Researcher: The target, an archaeal HAD family hydrolase, offers a site that mixes greasy side chains and strand backbone with charged residues. How does a minibinder cover the grease while satisfying the polar groups?

The target: MDGTLLDNERYETQFWMRDVPEHAARVTGKKRLKARMRLLVKKHAGKSDWYRPEFFLRELGVPKADVRSLVRKNIGLVKPLPWAHRTLAKLRKKHRLVLLTNSVDYVAEEKLKHAKLGKYFSRVFTLDSAGFKGELATFKKVLRAIRAKPEKCVFFTDVSFEAKVARSLGIKTHVVKSFSKTLPASLKRMPA

The starting binder: MEVYIDDDDDDDDDRRRRVAAFLARLMYLAGLGPNMLIVLDGDGTVRDIFRILREVLEEEERRR

This is the structural model for those sequences.
């Protein structure tokens, strides 16, 4: 549940490992739902359902939930870096920027609204609007929608299997791994 | 943990990869994170993307 444009790892841990199972426990009266949630997350890692809050709520005994309100509960932990706006503004002067996330629509909407980053993207594609990035069809749908040839695109992801899929279509792809939330001083000073 | 640019161009690929990894790391720090597709319309290049990322980092370092 990491790998977004935002430095929001604290939010992801809070939402998936606390807010979701705590809400389910409150509604159902069931015990040990945090432990059950950890097992569910491990079982479904690498699959599209892993990105769907409503899937986990259903598995925990809550088939109908106001999931958007749950997403908003701790949205204040989502903190865009100050230079994100400056960087995206500079990039969009010469390039079309497209966000491609495995998040569902309402999650992406709440995060982008809170961070005020949506204005920089010409298109935003989500799990609901384009599909799971582990599937070739998802990238084909995106390329068709933005009317772009794969060789004219550069994709950034922190997930190797997504990179493999994108590269199979001829999209230049850079795998960018998540690092510690603390920026090491040595990394900031590395020469180009 | 490292950041790589997958580029098979020429004999100095290793140096370019190290520079690109540094600049792609800067992109993470600039708040872009993963999950972004950039369309290189017109004369846009990958080098232009990383030049912009480097400029932003250098500006942020001057502000410290």
């Amino acid at each position: 549940m990491d790998g977004t444009l935002l430095d929001n790892e604290r939010y992801e841990t809070q939402f998936w490992m606390r807010d979701v199972p705590e809400h389910a426990a409150r509604v159902t009266g069931k015990k040990r739902l945090k432990a059950r949630m950890r097992l569910l997350v491990k079982k479904h890692a690498g699959k599209s359902d892993w990105y769907r809050p409503e899937f986990f709520l259903r598995e925990l005994g809550v088939p109908k939930a106001d999931v958007r309100s749950l997403v908003r509960k701790n949205i204040g932990l989502v903190k865009p870096l100050p230079w994100a706006h400056r960087t995206l503004a500079k990039l969009r002067k010469k390039h079309r920027l497209v966000l491609l996330t495995n998040s569902v629509d309402y999650v992406a909407e709440e995060k982008l609204k809170h961070a005020k980053l949506g204005k920089y993207f010409s298109r935003v594609f989500t799990l609901d609007s384009a599909g799971f990035k582990g599937e070739l069809a998802t990238f084909k749908k995106v390329l068709r929608a933005i009317r772009a040839k794969p060789e004219k695109c550069v994709f950034f992801t922190d997930v190797s299997f997504e990179a493999k899929v994108a590269r199979s279509l001829g999209i230049k792809t850079h795998v960018v791994k998540s690092f510690s939330k603390t920026l090491p001083a040595s990394l900031k000073r590395m020469p180009a | 943990m490292e950041v790589y640019i997958d580029d098979d161009d020429d004999d100095d690929d290793d140096r370019r990869r190290r520079v690109a990894a540094f600049l792609a790391r800067l992109m993470y720090l600039a708040g872009l994170g993963p999950n972004m597709l950039i369309v290189l319309d017109g004369d846009g290049t990958v080098r232009d993307i990383f030049r912009i990322l480097r400029e932003v980092l250098e500006e942020e370092e001057r502000r410290r």

Modeller: Every structure and binding outcome here is a model's output, not a measurement.

Researcher: Binder Gly33 has no steady contact, Ile49 rests on target Leu91 and His95, and Glu55 grazes target Lys90. Hypothetically, would G33A+I49T+E55Q make binding worse or better?

Modeller: Worse, by prediction, with no reliable pose. Threonine may cover Leu91 poorly, or the loop may need glycine's flexibility.

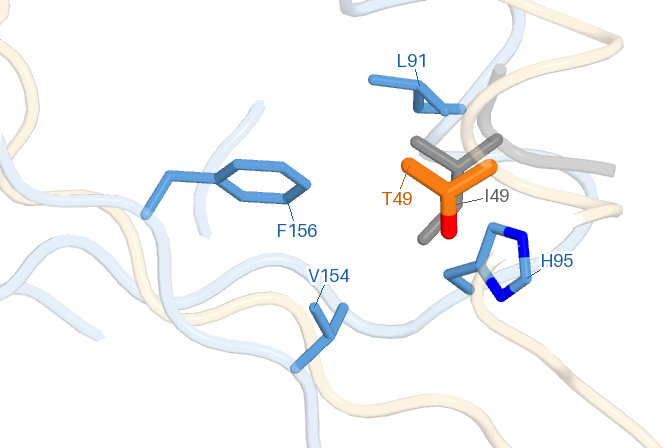
I49T near target Leu91 and His95, with the old side chain gray, the new one orange and target residues blue. Here and below, any dashes link polar atoms that lie close in one sampled model; only those that persist from model to model count as bonds in the text.

Researcher: Binder Phe22 brushes target Ala192, Ile52 lies against target Lys90 and Leu91, and Leu57 lacks steady contacts. What is the expected affinity change for F22L+I52D+L57V?

Modeller: None to speak of. The pose shifts, Leu22 meets target Trp83, and Asp52 takes over binder Asp48's salt bridge to target Lys94, perhaps an even exchange.

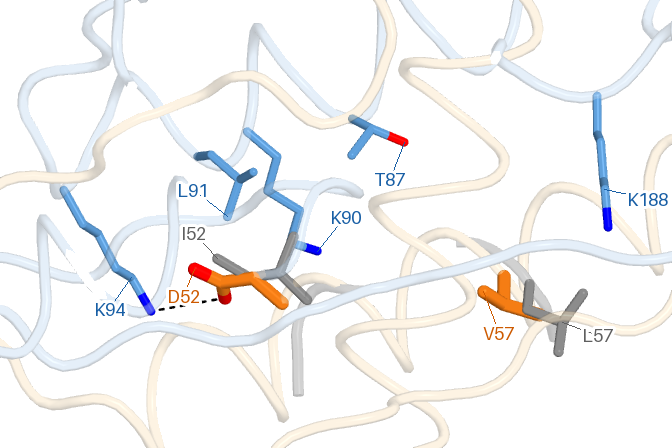
I52D+L57V with target Lys90, Leu91 and Lys94.

Researcher: Binder Pro34 contacts target Thr157 and Asp158, Val39 pairs backbones with target Arg96, and Leu53 skims target Thr87. Is complex formation favoured or disfavoured by P34A+V39I+L53K?

Modeller: Disfavoured, the model suggests. No dependable pose emerges to explain it, though lysine might disturb the binder's own packing.

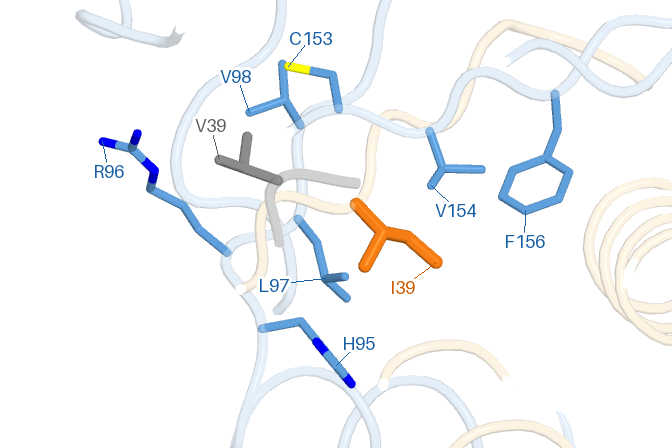
V39I beside target Arg96 and Val98.

Researcher: Binder Asn35 hydrogen-bonds to target Leu100 and Lys133, Asp48 engages target Lys94 and His95, and Arg54 has no steady partner. Would N35Y+D48S+R54I tighten or loosen the grip?

Modeller: Neither, by prediction. In a shifted pose, Tyr35 leans on target Thr101 and Thr157, while Ser48 keeps the His95 hydrogen bond. Packing may offset the lost polar bonds.

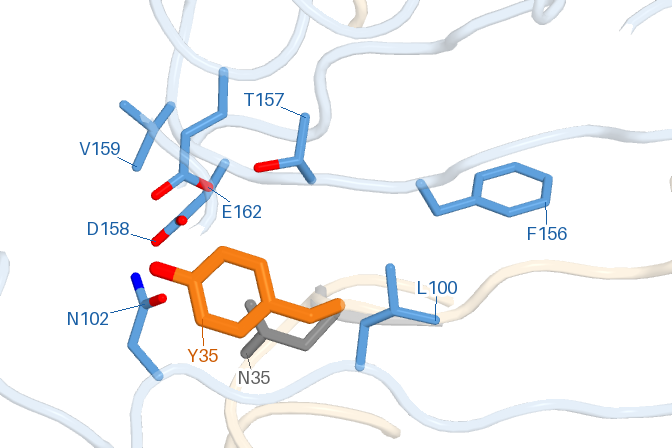
N35Y near target Leu100 and Thr157.

Researcher: Binder Glu60 touches target Trp83 and forms a salt bridge with target Arg86. Would E60Y bind better or worse than the parent sequence?

Modeller: Far better, as modelled, and it becomes the parent sequence. The pose shifts, and Tyr60 contacts target Trp83, Met190 and Pro191. An aromatic ring probably covers this nonpolar patch well enough to outweigh the lost bridge.

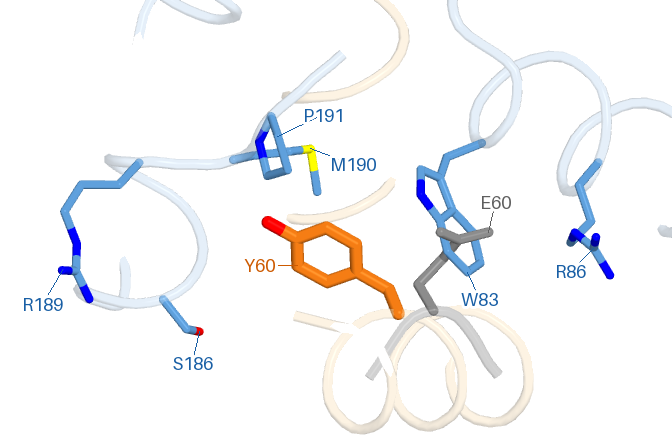
E60Y among target Trp83, Arg86, Met190 and Pro191.

Researcher: Binder Leu29 rests on target Leu81, Leu40 contacts target Lys152 and Val154, and Thr45 grazes target His95. Would L29E+L40F+T45A make binding worse or better?

Modeller: Neither, in the prediction. Glu29 keeps Leu81 but approaches the like charge of target Asp7. Phe40 retains the backbone bond to Lys152 and adds target Cys153, possibly compensating.

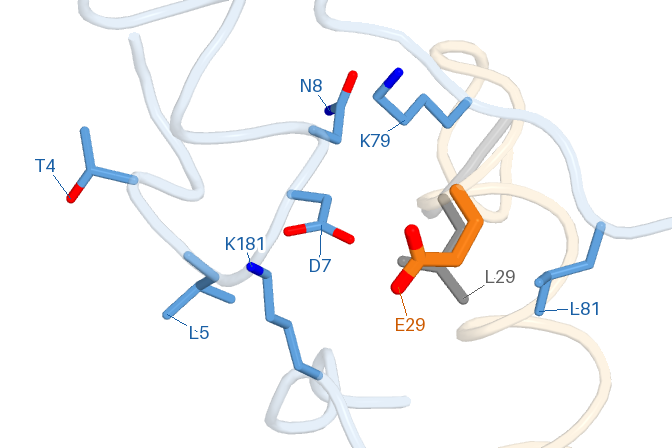
L29E near target Asp7 and Leu81.

Researcher: Binder Leu40 sits as before, Ile52 meets target Lys90 and Leu91, and Tyr60 covers the target's Trp83 patch. What affinity change is expected for L40F+I52V+Y60M?

Modeller: A large predicted decrease. The pose moves, and Met60 keeps only Trp83. Phe40 was tolerated earlier and Val52 keeps its partners, so losing the ring is the likeliest cause.

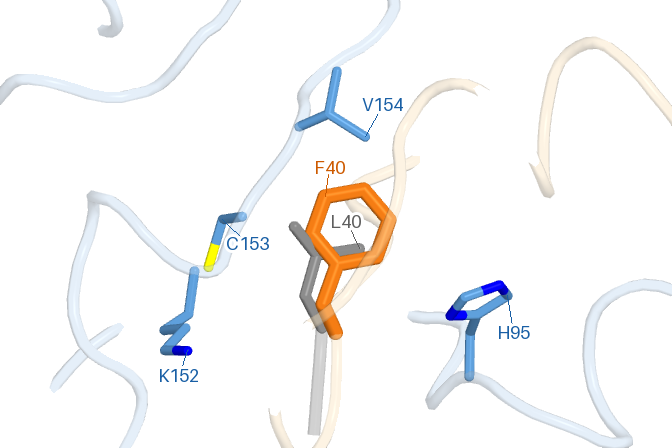
L40F beside target His95, Lys152 and Val154.

Researcher: Binder Val3 makes no steady contact, Arg25 touches target Met190, and Tyr28 hydrogen-bonds to target Asn8 and Asp158. Is the complex favoured or disfavoured by V3F+R25Y+Y28H?

Modeller: Favoured, by prediction, so this candidate becomes the parent sequence. Tyr25 settles against target Leu81 and Phe179, His28 keeps the Asp158 bond, and Phe3 finds no steady partner. The added nonpolar packing plausibly helps, though no mutation is isolated.

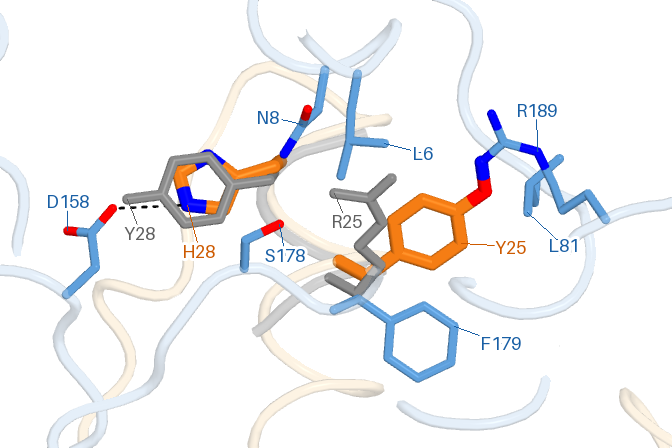
R25Y+Y28H with target Asn8, Leu81, Asp158 and Phe179.

Researcher: Binder Ala21 touches target Thr182, Met36 contacts target Leu88 and Phe121, and Asp48 hydrogen-bonds to target His95. Would A21V+M36I+D48W tighten or loosen the grip?

Modeller: Neither is expected. Val21 reaches target Val176 and Leu187, Ile36 trades Leu88 for target Leu97 and Phe156, and Trp48 spreads over target Leu91, Lys94 and His95. Binder Tyr25 loses target Phe179, however, so gains and losses may cancel.

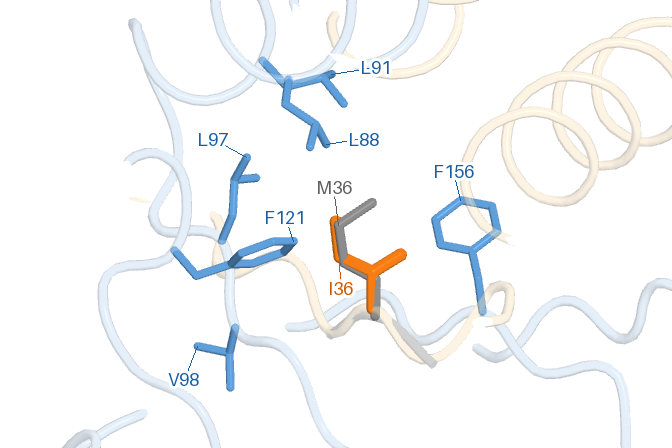
M36I among target Leu88, Leu97, Phe121 and Phe156.

Researcher: Binder Tyr25 lies on target Leu81 and Phe179, His28 bonds to target Asp158, and Pro34 spans target Phe156 to Asp158. Would Y25M+H28Y+P34V bind better or worse than the parent sequence?

Modeller: Worse, as computed. Val34 keeps proline's partners, but Met25 moves to target Leu183 and Tyr28 to target Phe179. Giving up the Leu81 contact and the Asp158 bond probably costs something.

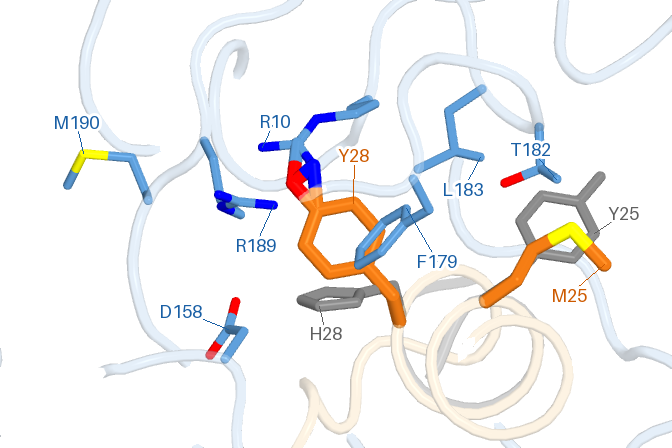
Y25M+H28Y near target Asp158, Phe179 and Leu183.

Researcher: Binder Ala20 touches target Phe156, Leu32 nestles among target Leu99, Lys111, Leu112 and Leu117, and Met36 contacts target Leu88 and Phe121. Hypothetically, would A20I+L32F+M36I make binding worse or better?

Modeller: Worse, the model predicts. Ile20 adds target His174 and Val176, but Phe32 loses Leu117 and Ile36 loses Leu88. Ile36 was tolerated before, so bulk at 20 or 32 may fit poorly.

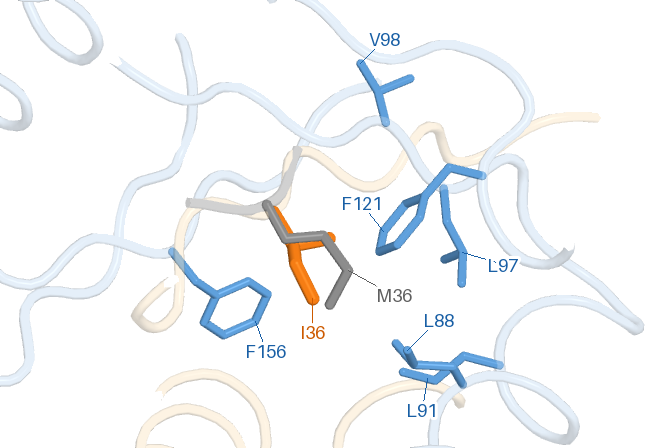
M36I with target Leu88 and Phe121.

Researcher: Binder Leu37, Val39 and Leu40 pair backbones with target Val98, Arg96 and Lys152, and Leu37 also contacts target Cys153 and Phe155. What is the expected affinity change for L37E+V39E+L40E?

Modeller: A large decrease is predicted, with no credible pose. Three clustered carboxylates probably repel each other and resist burial along this strand, despite the basic residues nearby.

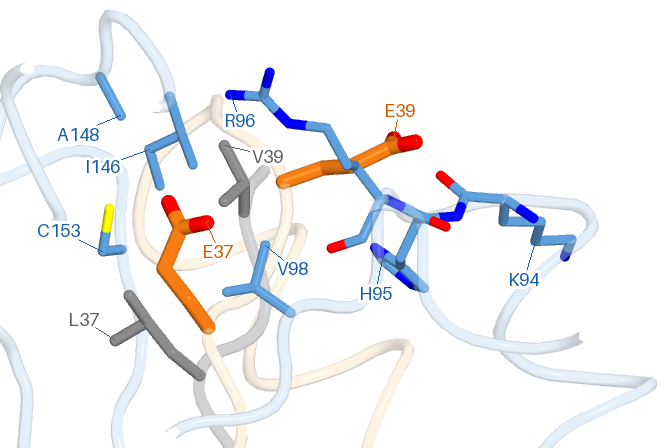
L37E+V39E facing target Arg96, Val98 and Cys153.

Researcher: Binder Asp8 lacks steady contacts, Leu29 meets target Asp7, Lys79 and Leu81, and Met36 still touches target Leu88 and Phe121. Is complex formation favoured or disfavoured by D8K+L29R+M36L?

Modeller: Favoured in the model, making this the parent sequence. Arg29 keeps Leu81, forms a salt bridge with Asp7 and hydrogen-bonds to Lys79's backbone. Leu36 retains Phe121, and Lys8 stays unengaged. Charge pairing may contribute, although the earlier Glu29 candidate showed no penalty.

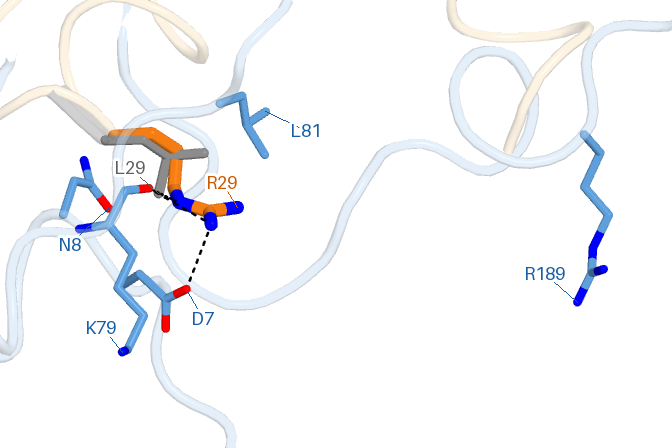
L29R with target Asp7, Lys79 and Leu81.

Researcher: Binder Phe3 now touches target Phe179, Leu36 contacts target Phe121 and pairs backbones with target Phe156, and Gly42 brushes target Lys152. Would F3M+L36A+G42M tighten or loosen the grip?

Modeller: Loosen it greatly, by prediction. Met3 loses contact, Met42 makes only glancing ones, and Ala36 pairs with target Leu100 instead. Alanine may be too small to anchor the strand, letting it slip.

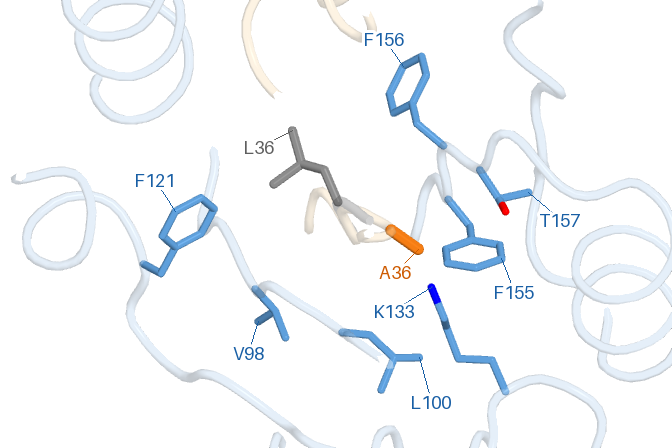
L36A near target Leu100, Phe121 and Phe156.

Researcher: Binder Pro34 spans target Phe156 to Asp158, Val46 touches target Lys172, and Val56 meets target Trp83 and Lys90. Would P34I+V46E+V56M bind better or worse than the parent sequence?

Modeller: About the same, as modelled. Ile34 adds target Val176, Glu46 forms a salt bridge with Lys172, and Met56 trades Trp83 for target Arg86 and Thr87. Binder Arg29 loses its bridge, perhaps offsetting the gains.

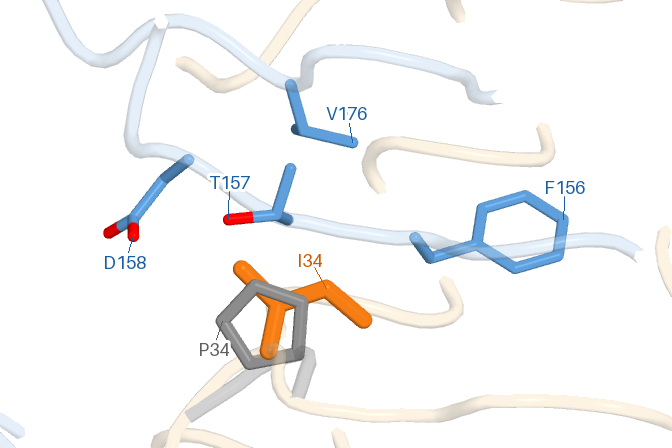
P34I beside target Phe156, Thr157, Asp158 and Val176.

Researcher: Binder Phe3 rests on target Phe179, Leu57 has no steady partner, and Arg63 touches target Trp83. Would F3M+L57V+R63V make binding worse or better?

Modeller: Neither, the prediction says. Met3 lets go, Val57 skims target Leu187, and Val63 keeps Trp83. These positions seem permissive, which also makes Met3 an unlikely cause of the earlier drop.

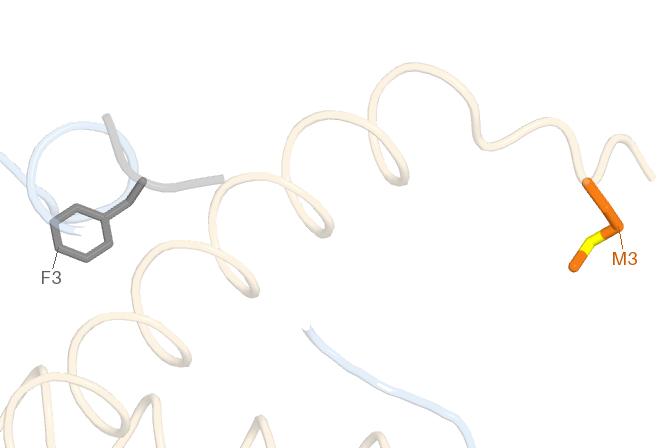
F3M, with the old binder laid onto the new pose and no target residue close enough to draw.

Researcher: Binder Leu37 contacts target Val98, Cys153 and Phe155, Leu40 pairs with target Lys152, and Val56 meets target Trp83 and Lys90. What affinity change is expected for L37T+L40F+V56R?

Modeller: A large computed decrease. The pose shifts, Thr37 and Phe40 lose their backbone bonds, and Arg56 approaches the like charge of target Arg86. Weaker strand packing and repulsion could both contribute.

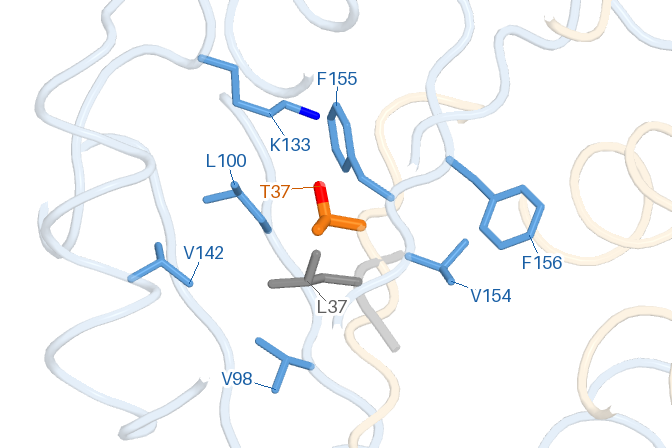
L37T near target Val98, Leu100 and Phe155.

Researcher: Which candidate is best overall?

Modeller: The one carrying V3F+D8K+R25Y+Y28H+L29R+M36L+E60Y, which has a confidently modelled interface and is predicted to bind far better than the start.

Its sequence: MEFYIDDKDDDDDDRRRRVAAFLAYLMHRAGLGPNLLIVLDGDGTVRDIFRILREVLEEYERRR

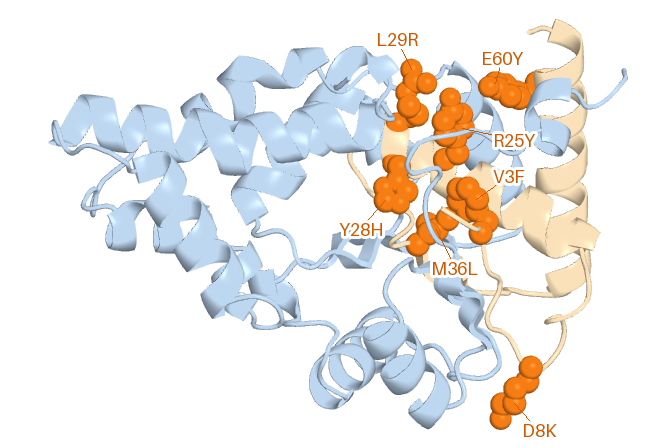
The final complex, with the target pale blue, the binder pale orange and side chains that differ from the start as orange spheres.

Researcher: What does this target want from a binder?

Modeller: The predictions favour a nonpolar binder strand around 36 to 39, pairing with the target backbones at Arg96 to Val98 and Val154 to Phe156. Leucine at 37 and a sizeable hydrophobic side chain at 36 appear to anchor it, beside Leu32 in the target's leucine cluster. Tyrosine at 60, against target Trp83, has the clearest support. Binder Tyr25 on target Leu81 and Phe179, His28 on target Asp158, and Arg29 on target Asp7 are favoured too, though each arrived with other mutations.

The predictions argue against acidic or undersized side chains along the strand, against giving up the rings at 25 and 60, and, more tentatively, against positive charge facing target Arg86.